# A minibinder on the strands of a YncE family protein

The surface we are looking at is built mostly of β-strands, with a few loops at its margins. It offers backbone for pairing, aromatic and aliphatic side chains, and some arginines. It belongs to a YncE family protein from a Chloroflexota bacterium, and our sequence may be just one domain.

The target: MSSRFALDLTTDRELGRVQIAGEADAIWYSAAADRLYVAIGEPGVIDVVDGRALAVVDQVTTEQGAHTTAFDAQRGRLYVFLPKLCQAAIYAEI

The starting binder, 91 residues long: MLKKEKGVMIVNPEEIEKLAKEYGADIDLIRLFFVFAPAIYDEAGEEYSEEKLKKDLETVKEKIKKKFKDPENFEKLFEEFYEFVKKLVEN

Modelled complex:
Amino acid sequence: MSSRFALDLTTDRELGRVQIAGEADAIWYSAAADRLYVAIGEPGVIDVVDGRALAVVDQVTTEQGAHTTAFDAQRGRLYVFLPKLCQAAIYAEI
Amino acid sequence: MLKKEKGVMIVNPEEIEKLAKEYGADIDLIRLFFVFAPAIYDEAGEEYSEEKLKKDLETVKEKIKKKFKDPENFEKLFEEFYEFVKKLVEN
């Protein structure tokens, strides 16, 4: 049986589970977009979870080992530490 | 949805580890300050320099050292650092 990874979420309507790509590391919530940005260092992605649909609606590839993120809600920016490139990757919330 | 805008080069991982030891802080906290603050400077259109970042960190070292070493909440600590960096950039 393969491992399944899920987030348990509470909405103003009901509790939900969301399947994600792996073990969640940094998690940030964007109230403006009603989304969660879930860093998953293995295999190296950010899962974008829609707070209303309670589902992954987008996924961006980062790097294996990219666990650390930060979110600037005012400017709608997610910052991701890319350990192999030695960069702060800057993502615009759209 | 997320769209990658750019990548901003940071200090190498070895220097981040040395700074964590120097400050007696969790490496993730050093990454928060030394990885993301340069990107915030860059987005604000201000010239980034490692020297300026180290100087700014030394300015608040005694007041925030315990928070670096034993943070209660990463999100709250980041918000505090974001506002701190924003004020430095605006000044």

The binder's first strand and the loop after it run along target residues C86 to I94, while its second helix lies across T68, A70, Y79 and F81. Every structure and every effect on binding here comes from a computer prediction, and none is measured. We compare each design with the template, meaning the best design up to that point. Swaps are always in the binder.

## The first strand and the second helix

We begin with M1→Q. The methionine rests against the target's V57, D58 and I94, with backbone hydrogen bonds to R35 and I94. This design underperforms in silico. The prediction cannot place it reliably, so we have no new contacts to read. Perhaps a polar amide is a poor substitute for methionine between a valine and an isoleucine.

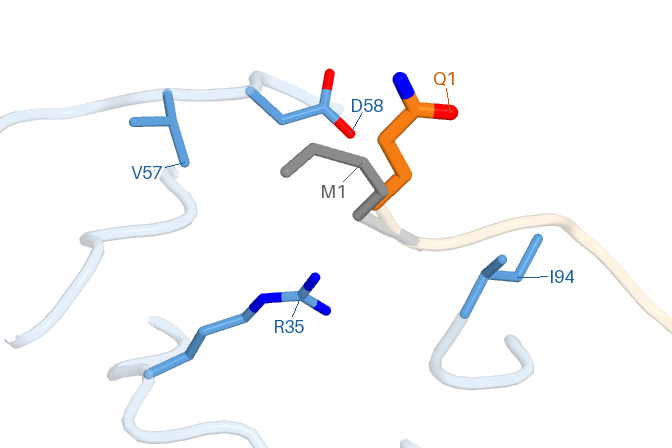
M1→Q near target R35, V57, D58 and I94, with the old side chain in gray, the new one in orange and the target's residues in blue. In every panel, a dashed line is a polar contact in that particular model; the text follows the consensus of the predictions, so the two can differ.

Now V35→R, in the second helix, where valine sits against the target's F81 and A88. The swap is expected to reduce affinity. Again no trustworthy arrangement emerges. A long, charged side chain probably fits badly on this nonpolar spot, where it would have to give up water.

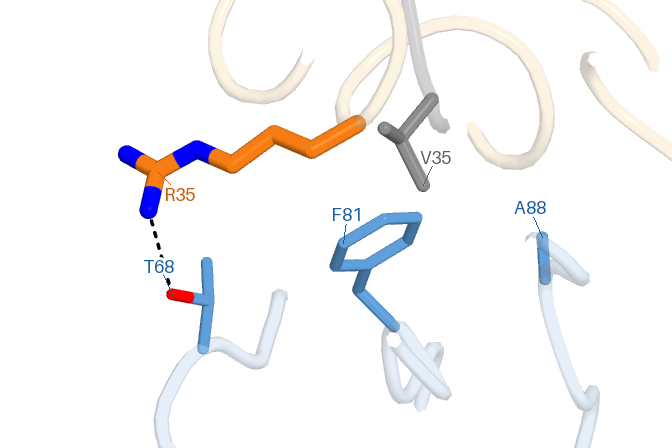
V35→R with target T68, F81 and A88.

A turn along that helix is P38→A. The proline makes no consistent contact with the target. This design is expected to be a much stronger binder, and it becomes the template. Alanine only grazes the target's Y79 and A88, but the whole binder shifts. Its I16 reaches target F81, its V35 gains T68 and T69, and its I10 lets go of F81 and its backbone bond to C86. Proline lacks the amide hydrogen a helix needs, so the likely benefit is a more regular helix that seats better.

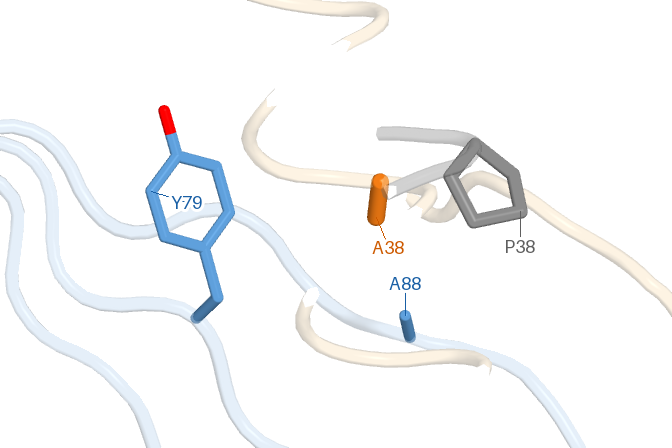
P38→A with target Y79 and A88.

## Around the rim

The next design pairs M9→Y with E46→L. The loop methionine brushes the target's C86, Q87 and A88, and the second-helix glutamate forms a salt bridge with R75. The calculation sees little difference, and the template stays. Tyrosine leans on Q87, while leucine hardly reaches R75. Either that salt bridge is dispensable or the two swaps offset each other.

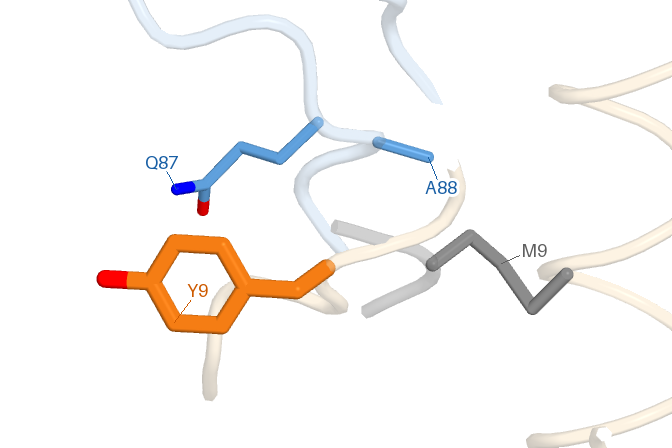
M9→Y, one of this design's swaps, with target Q87 and A88.

L57→I changes a third-helix leucine that has no lasting contact with the target. Predicted affinity holds steady. Isoleucine makes no contact either, and the helix seems to accept either isomer.

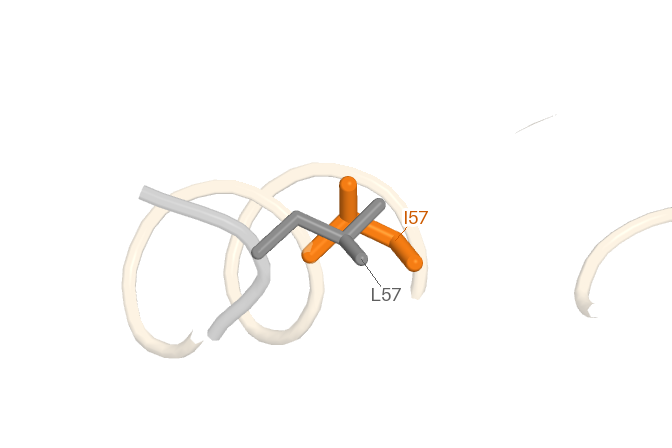
L57→I, with no target residue close enough to be drawn.

Back in the loop we have V11→I, where the valine's backbone is hydrogen-bonded to that of target C86. The design performs on a par with the template in silico. The bond survives, as we might expect when one β-branched side chain replaces another.

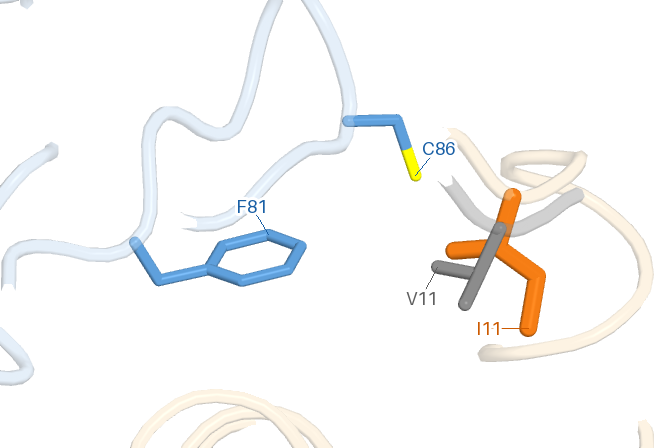
V11→I with target F81 and C86.

Next door, I10→M replaces an isoleucine that only skims the target's C86 and Q87. This is expected to leave affinity about where it is. Methionine settles against Q87, but that extra touch on a polar side chain seems to be worth little.

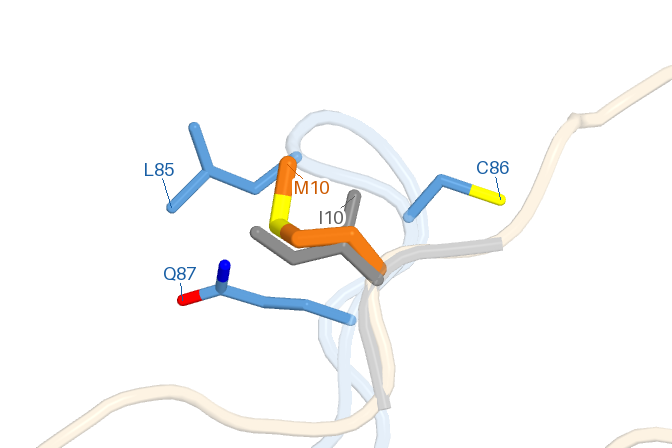
I10→M with target L85, C86 and Q87.

## The face of the second helix

Here V11→T comes with D42→R. Valine 11 has its backbone bond to target C86. The aspartate forms salt bridges with the target's R75 and R77, hydrogen-bonds to Y79, and lies against Y79 and I90. The pair is disfavored by the calculation. Threonine loses the backbone bond, and the new arginine, though it touches R77 and Y79, brings its positive charge close to that of R77. Repulsion is a plausible cause, but we cannot separate it from the loosened loop.

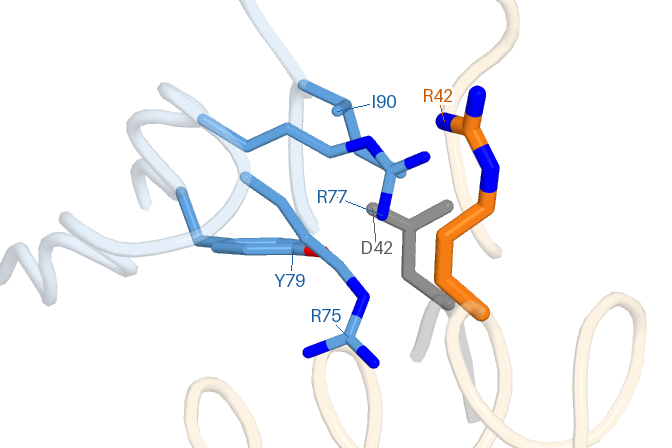
D42→R, one of this design's swaps, with target R75, R77, Y79 and I90.

Toward the other end of the helix is R31→M. The arginine lies across the target's T68 and F81. The calculation favors neither version. Methionine covers the same residues, which suggests that arginine's hydrocarbon stem does the work here and its charge matters little.

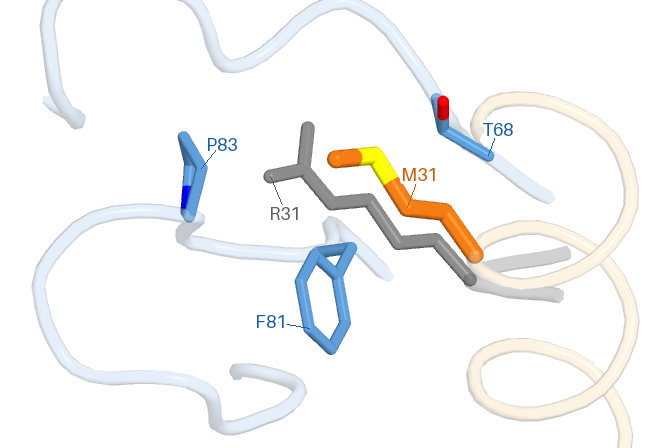
R31→M with target T68, F81 and P83.

Now take R31→L together with E46→I, replacing that arginine on target T68 and F81 and the glutamate that pairs with R75. The combination is expected to reduce affinity sharply. Leucine keeps the arginine's contacts, and isoleucine gives up the salt bridge. Yet leucine at 46 also gives it up, in a design that holds level, so the contacts do not explain the drop. A β-branched isoleucine may strain the helix, but neither swap is tested alone.

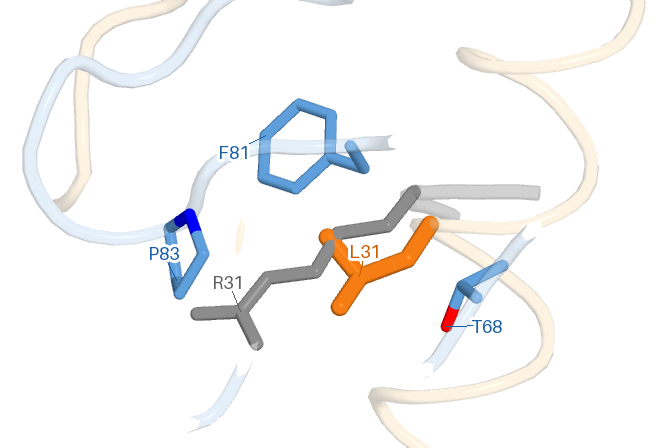
R31→L, one of this design's swaps, with target T68, F81 and P83.

With R31→F, an aromatic ring replaces the arginine over target T68 and F81. We get an in silico tie. The ring keeps both contacts and extends to P83, while other binder contacts come and go. Covering more surface here apparently brings no net gain.

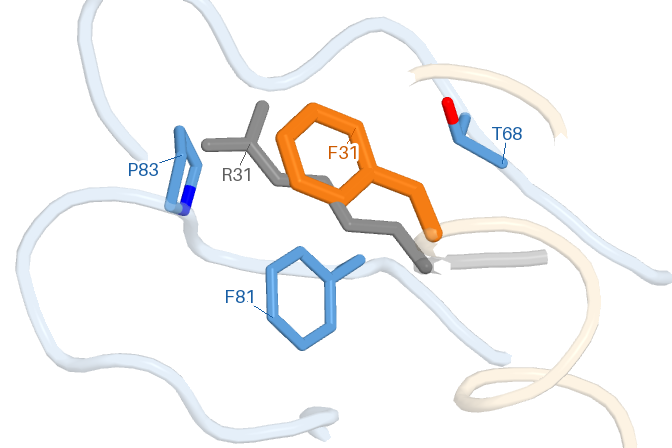
R31→F with target T68, F81 and P83.

Then come L32→T and D42→M. The leucine touches target T68, and the aspartate ties together R75, R77 and Y79. This design is expected to be a far weaker binder. Its position on the target is too uncertain to read. Methionine cannot make salt bridges, and threonine is smaller than leucine and less suited to a helix, so either could be responsible.

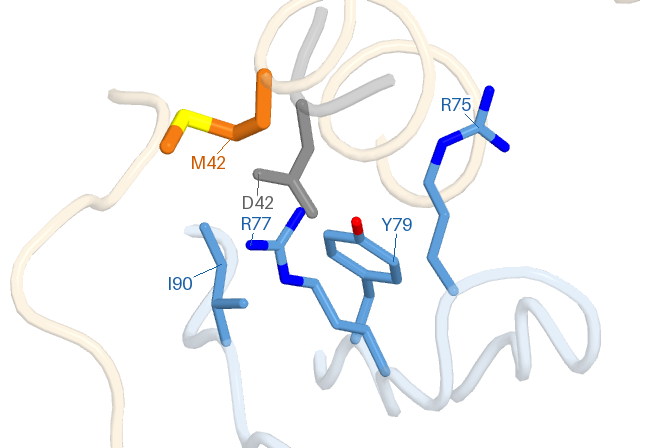
D42→M, one of this design's swaps, with target R75, R77, Y79 and I90.

Consider K6→R with R31→E. The loop lysine touches target I90 and pairs with its backbone, and arginine 31 rests on T68 and F81. Predicted binding is essentially unchanged. The new arginine does what lysine does, and glutamate keeps both contacts while adding a hydrogen bond to T68. Even reversed charge seems acceptable at 31.

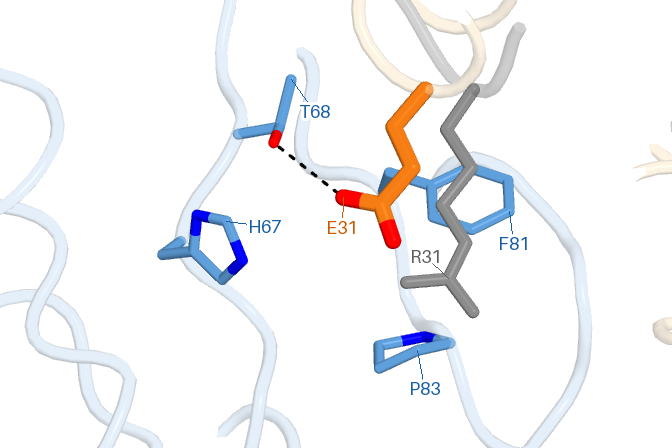
R31→E, one of this design's swaps, with target H67, T68, F81 and P83.

Next, R31→K accompanies D42→M, changing the arginine on target T68 and F81 and the aspartate beside R75, R77 and Y79. The calculation strongly disfavors this design. It yields no dependable model of the complex. Suspicion falls on the methionine, which it shares with the L32→T design, though the lysine is also new.

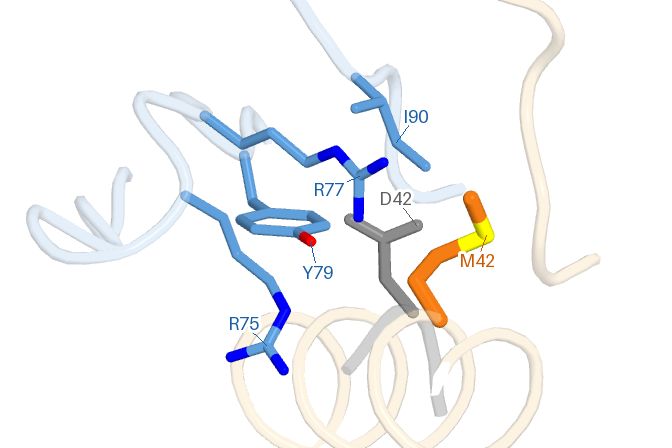
D42→M, made here alongside R31→K, with target R75, R77, Y79 and I90.

What about R31→K alone, at that same contact with target T68 and F81? It is expected to bind about as well as the template. Lysine preserves both contacts. That points to D42→M as the source of the preceding loss, most likely because it removes the carboxylate that serves the target's arginines and tyrosine.

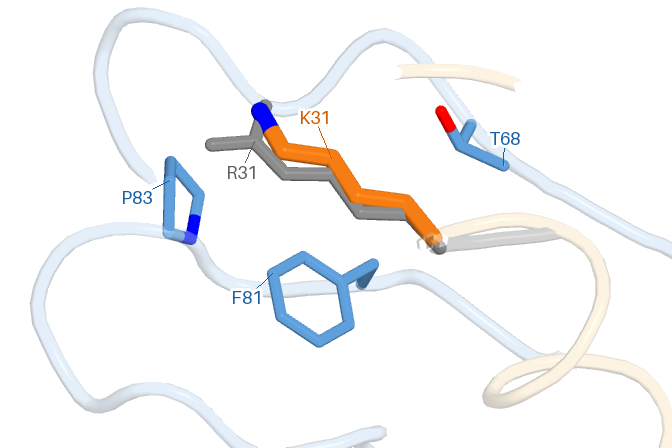
R31→K with target T68, F81 and P83.

R31→P also replaces the arginine lying on target T68 and F81. It underperforms the template in silico. Proline still touches both, but the binder's I16 loses target F81 and its F36 loses A70, despite some gains elsewhere. As at position 38, proline probably disturbs the helix and the way it sits.

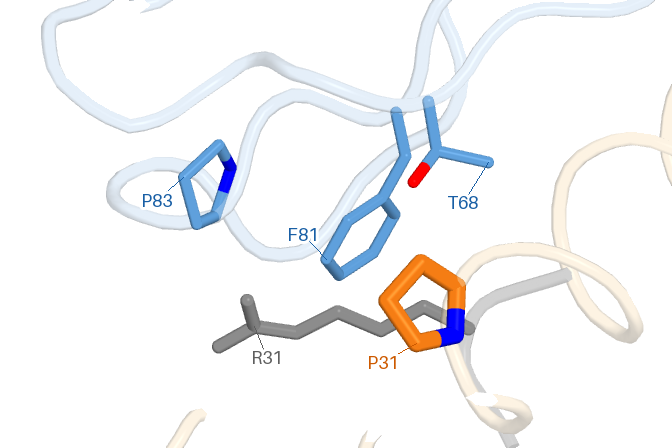
R31→P with target T68, F81 and P83.

## The strand edge and its loop

We return to the N-terminus for K3→E and K6→E. Lysine 3 pairs its backbone with target A92, and lysine 6 pairs with and touches I90. Together the swaps are expected to enhance affinity, and both enter the template. Glutamate 3 keeps its backbone bond and leans on I94, while glutamate 6 has no persistent contact. The loop rearranges, with the binder's V8 meeting target A89 and its M9 pairing with the backbone of A88. The binder's D42 also nestles against R77. Added negative charge may suit this arginine-bearing surface, but neither glutamate forms a salt bridge, and we cannot credit either alone.

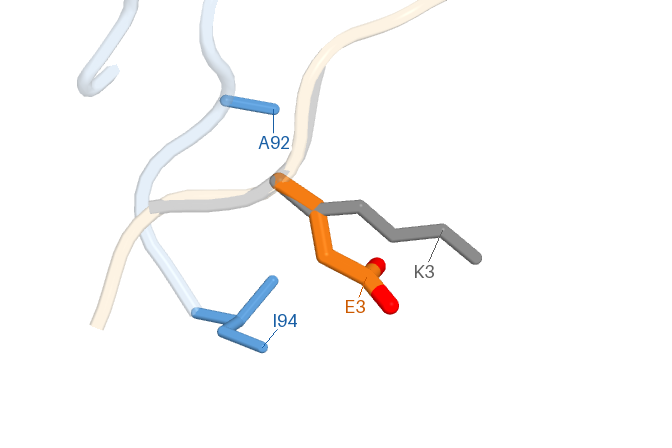
K3→E, one of this design's swaps, with target A92 and I94.

Now E5→I with P13→K. The glutamate has a salt bridge to target R77, a backbone bond to I90, and contacts with I90 and A92. The proline, in the first helix, rests on C86. The design neither outperforms nor underperforms the new template in silico. Isoleucine keeps the backbone bond and lies against R77, I90 and A92, while lysine scarcely meets C86. Nonpolar contact may make up for the lost salt bridge, though the loop's backbone pairing shifts too.

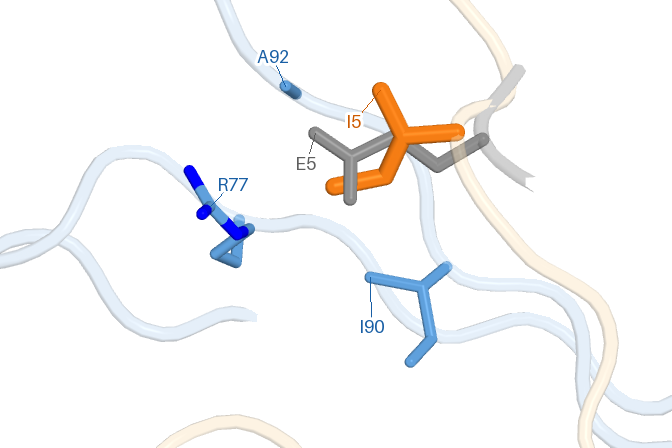
E5→I, one of this design's swaps, with target R77, I90 and A92.

## What this surface asks of a binder

The best design carries K3→E, K6→E and P38→A. It far outperforms the start in silico, and its interface is predicted with confidence.

Its sequence: MLEKEEGVMIVNPEEIEKLAKEYGADIDLIRLFFVFAAAIYDEAGEEYSEEKLKKDLETVKEKIKKKFKDPENFEKLFEEFYEFVKKLVEN

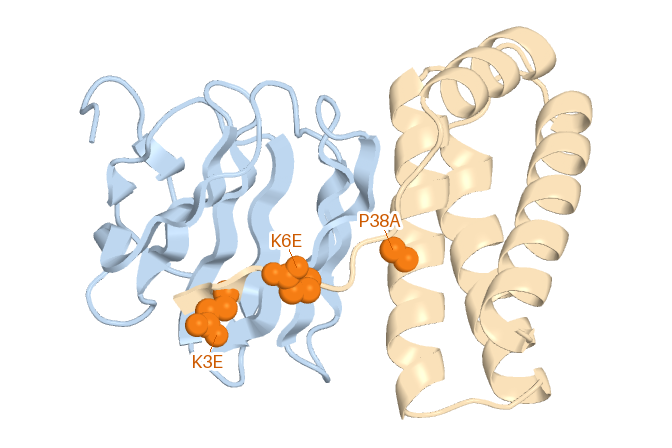
The whole final complex, with the target in pale blue, the binder in pale orange and the side chains that differ from the start as orange spheres.

The predictions favor a binder that pairs its backbone with target I94, A92, I90, A88 and C86, here through positions 1, 3, 5, 9 and 11. They prefer methionine to glutamine at 1, and glutamates at 3 and 6, as a pair, to lysines. The binder's L2, never varied, sits among target Y37, I46, V48, V60 and Y91.

They also favor an uninterrupted second helix, with alanine at 38 and a compact, nonpolar valine rather than arginine at 35, facing target T68 to A70, Y79 and F81. Position 42 appears to need its acidic side chain for the target's R75, R77 and Y79. Position 31 accepts positive, negative, aromatic or flexible nonpolar side chains, and conservative swaps at 10 and 11 change little.

The calculations advise against proline at 31 or 38, methionine or arginine at 42, and the unexplained combination of leucine at 31 with isoleucine at 46. Above all, they favor a well-formed helix laid across the target's strands, with a carboxylate held beside its arginines.